Mutating a minibinder against a DUF4180 domain-containing protein

The target is a DUF4180 domain-containing protein from Ensifer.

Target sequence: MEQLVEIGNTRVLRCADEGGLLRVAGDANDFLGDAWAHSADMLAIPVTRLGPDFLNLSTRVAGEVFQKFVNYRMKCAIVGDISGALESSKALGDFVRETNKGNALWFVHDFDALRLKLASAA

Starting minibinder: GLISEEEARAGLQELARLEDPDLVWSLFLSLYRELGNPEAMKRVISDLLRNGEVKNKHIRWTFYEMAQYAEDEEAAAAQ

The two are predicted to dock like this:
Amino acid sequence: MEQLVEIGNTRVLRCADEGGLLRVAGDANDFLGDAWAHSADMLAIPVTRLGPDFLNLSTRVAGEVFQKFVNYRMKCAIVGDISGALESSKALGDFVRETNKGNALWFVHDFDALRLKLASAA
Amino acid sequence: GLISEEEARAGLQELARLEDPDLVWSLFLSLYRELGNPEAMKRVISDLLRNGEVKNKHIRWTFYEMAQYAEDEEAAAAQ
Repeated sequence: MEQLVEIGNTRVLRCADEGGLLRVAGDANDFLGDAWAHSADMLAIPVTRLGPDFLNLSTRVAGEVFQKFVNYRMKCAIVGDISGALESSKALGDFVRETNKGNALWFVHDFDALRLKLASAA
Repeated sequence: GLISEEEARAGLQELARLEDPDLVWSLFLSLYRELGNPEAMKRVISDLLRNGEVKNKHIRWTFYEMAQYAEDEEAAAAQ
């Protein structure tokens, strides 16, 4: 069950663990629609909602999804353990480290880590 | 390959100045085919990202996609 959570000045839609997957860029529209229905500033998307090609950057699925979120001014956090994907890709690791330094797109291990990151940014 | 690592680097530096990720991806695939060396391509891409030569955010994301592509090709060649 999805839940709107306010952390500091950010309204975060915590997406449900089960539901439609982000398999292609078009799937982002459902997530954006849900965010707009709750007046959310940020989507927190569990790793269980990612399609099998999402974390392989060479498929360009993640890049296209993230570009759509940026175009619609929706911040995004991917929540969960991605250590398996990180073991097989240095490029993914470098990407994650860079984007975590910004404020638009984050990878965090769990929702508590997201709370901390948003609290320290405020 | 048909081009040297130096020529591939120069080509990638030109791509880093573009603003269209799809065009960058297409031209990257051509450069990669001409260089024919996944490890060298991966190294050059990593150098440009590290040195701050890719300034546009969406082009930097494309460069990470390119790096992953080269990693995948290197792994496939090792099998």

All structures here are modelled, and every effect on binding is a computed judgment of the predicted interface, not a measurement.

1. H58Y is predicted to improve binding over the starting design. In the binder's fourth helix, H58 rests against target Q67, and tyrosine keeps that contact while extending to target V70. The larger ring probably covers more of this partly nonpolar surface. Elsewhere, binder W61 picks up target L105, binder W25 picks up target S58, and the binder's P21 backbone hydrogen-bonds to target R60, while binder Q68 loses its bond to target S89. This design becomes the template for further mutations.

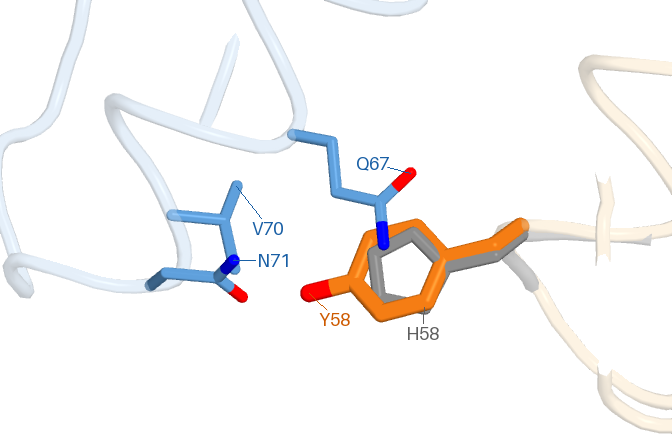
H58Y beside target Q67, V70 and N71, with the old side chain in gray, the new one in orange and target residues in blue. These views use one predicted model apiece and draw its polar contacts as dashes; a bond that most other predictions lack is treated as absent in the text.

2. With E71N, computed binding goes down sharply. Binder E71, further along the fourth helix, hydrogen-bonds to target S89 and to the backbone of target K90 and A91, at the start of a helix. Exposed backbone NH groups in such a spot are natural partners for a carboxylate. Asparagine is shorter and neutral, and it holds no lasting contact with the target, so the template keeps E71.

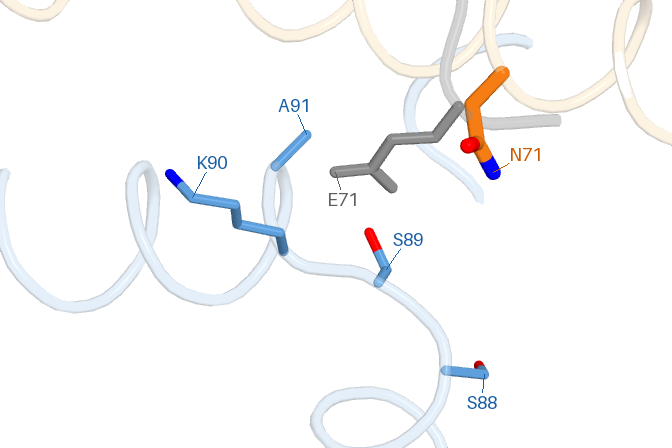
E71N with target S88, S89, K90 and A91.

3. E71S underperforms the template by a wide margin in silico. Serine can form hydrogen bonds, but its hydroxyl sits close to the binder's backbone, and the links to target S89, K90 and A91 all disappear. Binder Q68 regains its bond to target S89, which evidently does not make up for the missing glutamate.

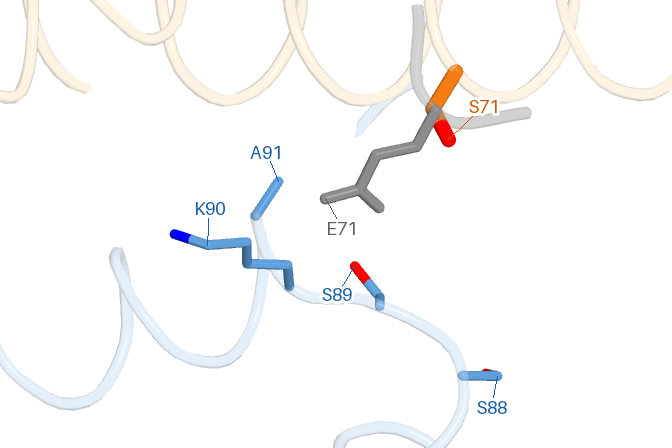
E71S near target S89, K90 and A91.

4. E71T is expected to reduce affinity greatly. Threonine adds a methyl group to serine but no useful reach, and it too fails to engage the target's S89 to A91 stretch. As with serine, binder W61 also loses contact with target Q67. Being polar does not seem to be enough at position 71, where length, charge or both appear to matter.

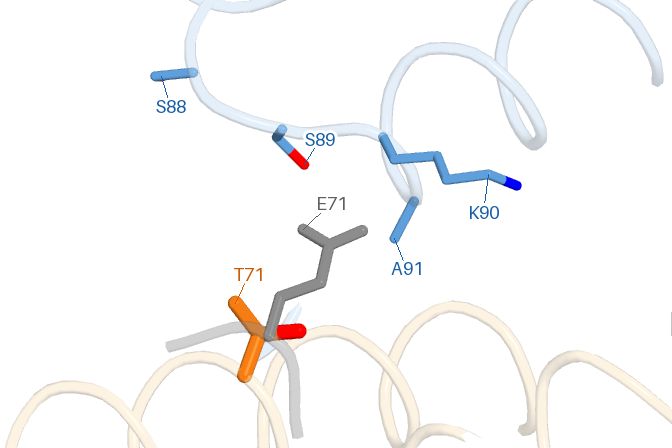
E71T and the target segment from S88 to A91.

5. E65R is predicted to impair binding severely. Binder E65, in the middle of the fourth helix, lies against target L57 and R60 and forms a salt bridge with that arginine. The mutation puts a positive charge where target R60 had a negative partner, and the binder can no longer be placed on the target with confidence. Losing the salt bridge is a likely cause, perhaps with repulsion on top. E65 stays.

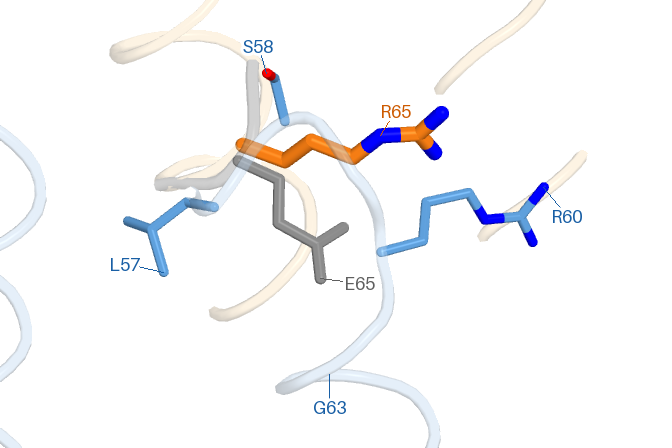
E65R among target L57, S58, R60 and G63.

6. Computed binding goes down with Y58E. Glutamate still touches target Q67 and even hydrogen-bonds to it, but it gives up the tyrosine's contact with target V70. The contacts that binder P21, W25 and W61 gained along with the tyrosine go as well. This suggests that a broad ring suits the site better than a charged group offering a hydrogen bond, and Y58 remains in the template.

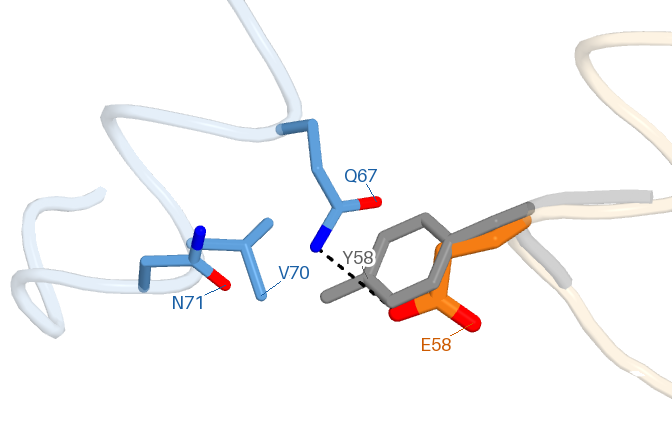
Y58E next to target Q67, V70 and N71.

7. S26D is expected to enhance affinity. Position 26 is in the binder's second helix, and neither serine nor aspartate has a persistent contact with the target. The only change at the interface is that binder Y58 stops touching target V70, so the contacts do not explain the gain. A longer-range attraction to target R60, which neighboring binder W25 touches, is possible but speculative. The template now carries H58Y and S26D.

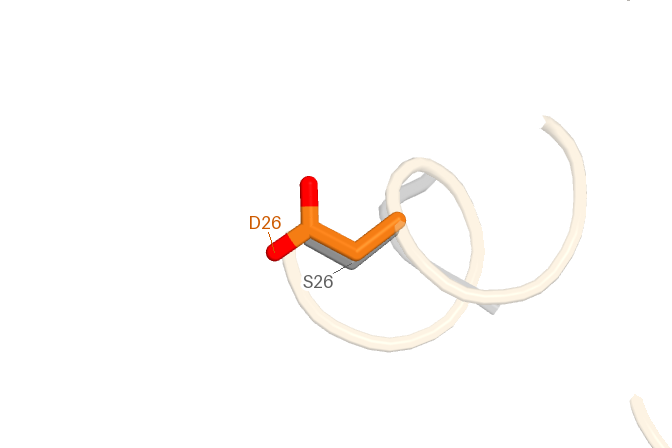
S26D, with no target residue near enough to be drawn.

8. Q68M is predicted to diminish binding. Binder Q68, in the fourth helix, nestles among target N56, L57 and S89, and its amide hydrogen-bonds to the backbone of L57. Methionine is similar in size and touches the same residues, but it does not make that bond. Filling the space is apparently only part of the job, since the target's backbone here also benefits from a polar partner. Q68 is retained.

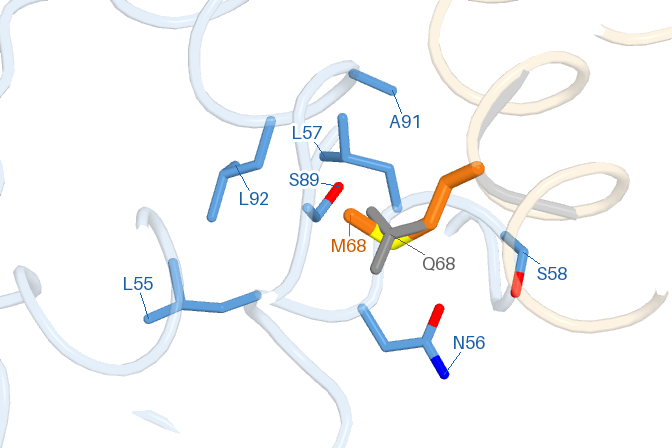
Q68M surrounded by target residues including N56, L57, S58 and S89.

9. K57L causes a steep fall in computed binding. Binder K57, in the fourth helix, only grazes target V70, yet with leucine in its place the model finds no reliable arrangement of the complex. So faint a contact does not account for so large an effect. The lysine might matter through its charge or through the binder's own structure, and it stays in the template.

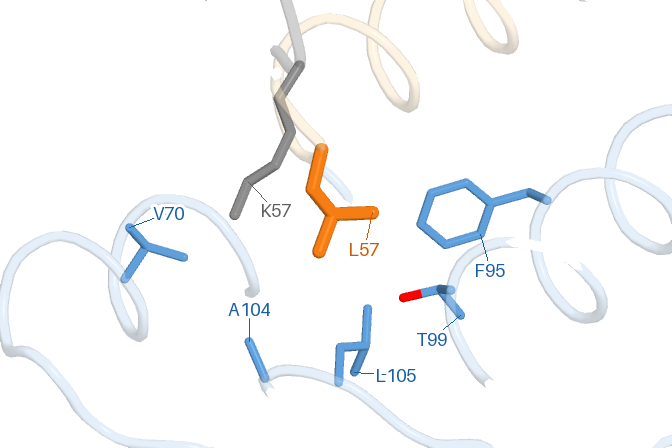
K57L with target V70, F95, T99, A104 and L105.

10. D47E leaves predicted binding essentially unchanged. This position is in the binder's third helix, and neither acid engages the target. Binder Y58 recovers its contact with target V70, with no clear benefit. A neutral result is reasonable for a mutation that keeps the charge and adds only a methylene away from the interface. The template keeps D47.

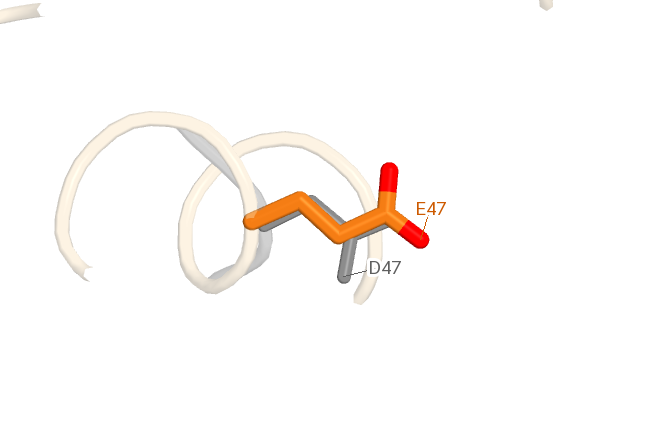
D47E, which has no target residue close enough to show.

11. W25Y underperforms in silico. From the binder's second helix, W25 lays its indole against target S58 and R60. Tyrosine stays against R60 and hydrogen-bonds to the backbone of S58, but it no longer sits snugly on that serine, and binder Q68 loses contact with target S89. The wider face of tryptophan probably covers this loop better, and the new hydrogen bond does not compensate. W25 is kept.

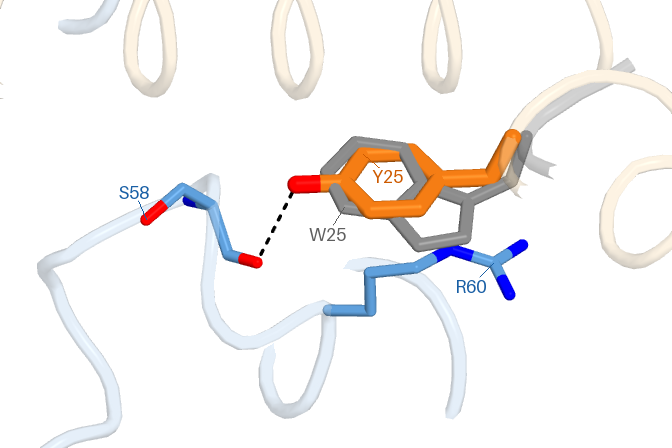
W25Y alongside target S58 and R60.

12. E65W is expected to reduce affinity drastically. In place of the glutamate that touches target L57 and pairs with target R60, it introduces a bulky, uncharged ring, and no trustworthy model of the complex emerges. Tryptophan can stack against arginine in principle, but there may be no room here. Both arginine and tryptophan remove the acid and add bulk, so either change could underlie their shared outcome.

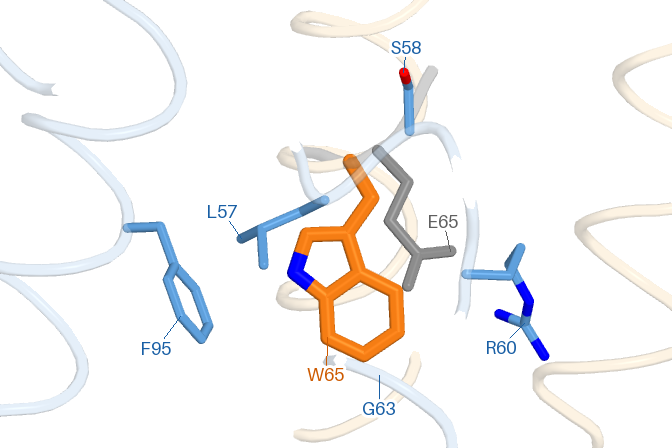
E65W with target L57, S58, R60, G63 and F95.

13. With D72L, computed binding goes down. Binder D72, toward the end of the fourth helix, hydrogen-bonds to target N56 in the template. Leucine has a similar branched shape but no polar group, and it merely brushes target N56 and S58. These small polar side chains presumably have little to offer a hydrophobic residue in exchange for the lost bond. The mutation is not carried forward.

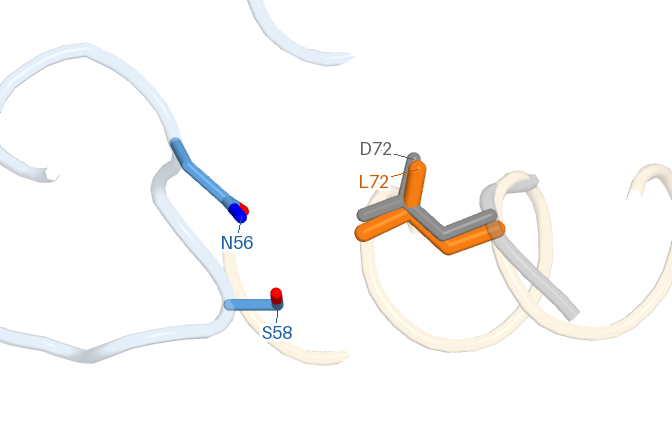
D72L facing target N56 and S58.

14. D72E is predicted to boost binding. Where aspartate hydrogen-bonds to target N56 alone, glutamate bonds to both N56 and S58. The extra methylene likely gives the carboxylate the reach and flexibility to serve both partners at once. Binder Y58 also touches target V70 again. This design becomes the template, combining H58Y, S26D and D72E.

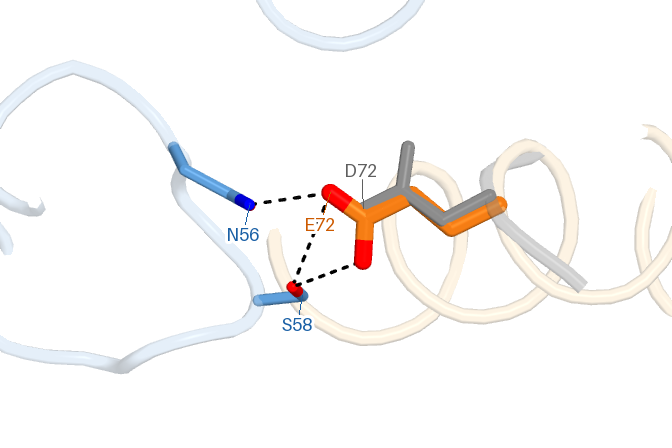
D72E together with target N56 and S58.

15. R60N, a mutation of the binder's own R60, is predicted to impair binding. This fourth-helix arginine lies along target E98 and forms a salt bridge with it. Asparagine, short and neutral, makes no stable contact, and binder Y64 loses both its hydrogen bond and its close fit with E98 too. The arginine may therefore help hold E98 where the tyrosine can use it. The template keeps R60.

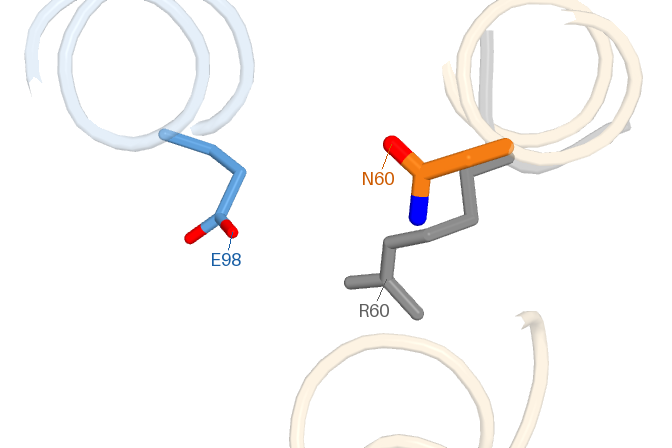
Binder R60N near target E98.

16. D22N makes no appreciable difference to computed binding. Binder D22, in the second helix, forms a salt bridge with target R60 but also sits close to the like charge of target E64. Asparagine replaces the salt bridge with a hydrogen bond to R60 and removes the unfavorable pairing. The loss and the relief plausibly cancel, and D22 stays.

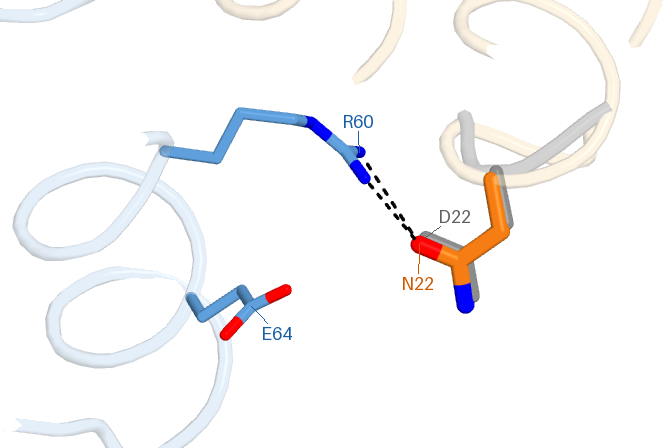
D22N with target R60 and E64.

17. E71R is predicted to diminish binding dramatically. The template's glutamate is bonded to target S89 and the backbone of K90 and A91, whereas the arginine design yields no dependable bound structure. Arginine has ample length, but it is a positively charged hydrogen-bond donor facing a site that seems to call for a negative acceptor. Reach alone appears insufficient, and the mutation is dropped.

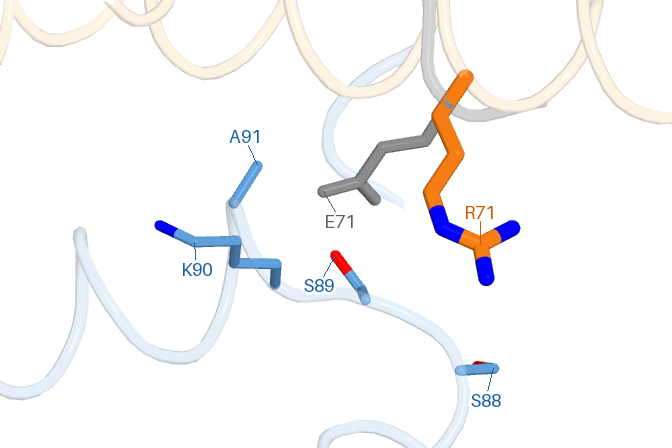
E71R by target S88, S89, K90 and A91.

18. Computed binding goes down steeply with E72R. Arginine leans against target N56 but makes neither of the glutamate's hydrogen bonds, to N56 or S58. Binder Q68 also changes partners, losing its bond to target N56 while gaining one to the backbone of target S58 and a contact with target A91. Taken with the leucine result, this suggests that position 72 needs to hydrogen-bond to the target's loop, which the acids do. E72 is retained.

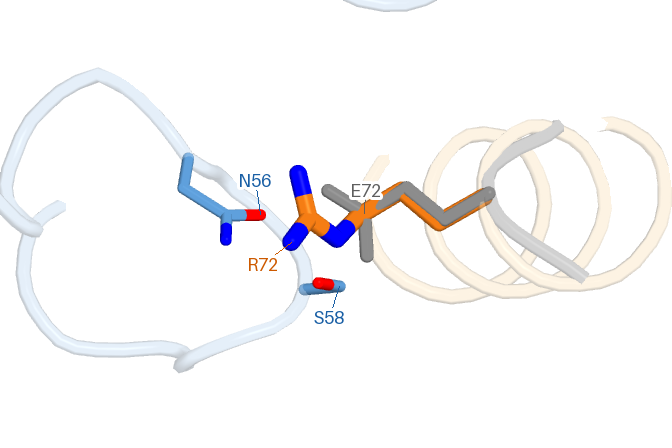
E72R opposite target N56 and S58.

19. E71D falls far below the template, underperforming heavily in silico. Aspartate keeps the negative charge and is just one methylene shorter, yet it maintains none of the contacts with target S89, K90 and A91. Binder Q68 also trades its contact with target S89 for one with target S58. Across all the variants at 71, the simplest inference is that the site requires both a carboxylate and the length to deliver it.

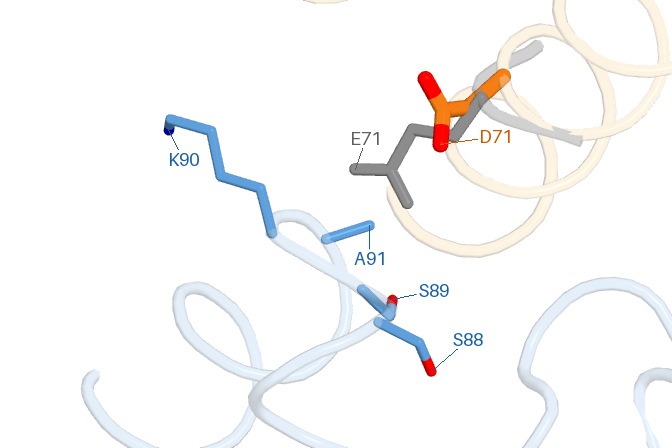
E71D shown with target S88 through A91.

The best design overall is design 14, with S26D, H58Y and D72E. It is predicted to bind far better than the starting minibinder, and its interface is modelled with confidence.

Final sequence: GLISEEEARAGLQELARLEDPDLVWDLFLSLYRELGNPEAMKRVISDLLRNGEVKNKYIRWTFYEMAQYAEEEEAAAAQ

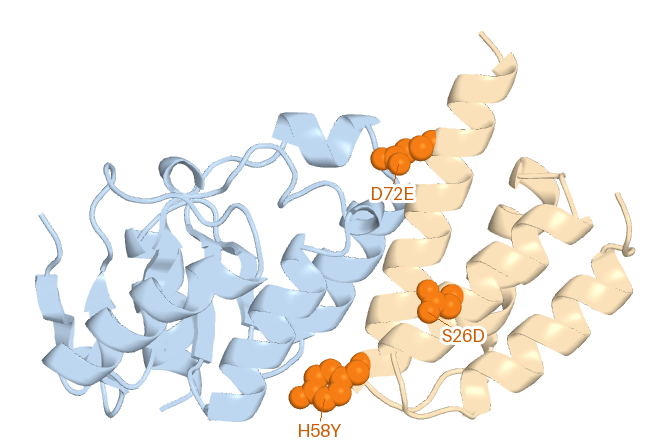
The whole final complex, with the target in pale blue, the binder in pale orange and the side chains that differ from the start as orange spheres.

For this target, the predictions favor an interface carried by the binder's fourth helix, with well-placed acids. Glutamate at 71 meets target S89 and the backbone of K90 and A91, and every replacement tried is heavily penalized. Glutamate at 65 pairs with target R60 and tolerates neither arginine nor tryptophan. At 72, glutamate is preferred to aspartate, apparently because it spans target N56 and S58. Binder Q68 supplies an amide for the target's L57 backbone, and binder R60 supplies a positive partner for target E98.

The models also favor large aromatic side chains: tyrosine at 58 against target Q67 and V70, and, from the second helix, tryptophan at 25 against target S58 and R60. Binder W61 contacts target F66, Q67, F95 and L105, and binder Y64 contacts target D94, F95 and E98, though neither is tested by mutation. Aspartate at 26 and lysine at 57 are preferred for reasons the contacts leave unclear, while positions 22 and 47 accept the conservative changes tried.

The predictions argue against shortening E71, reversing the charge at 65, 71 or 72, putting hydrophobic residues at 57, 65, 68 or 72, and giving up aromatic surface at 25 or 58 in exchange for a hydrogen bond.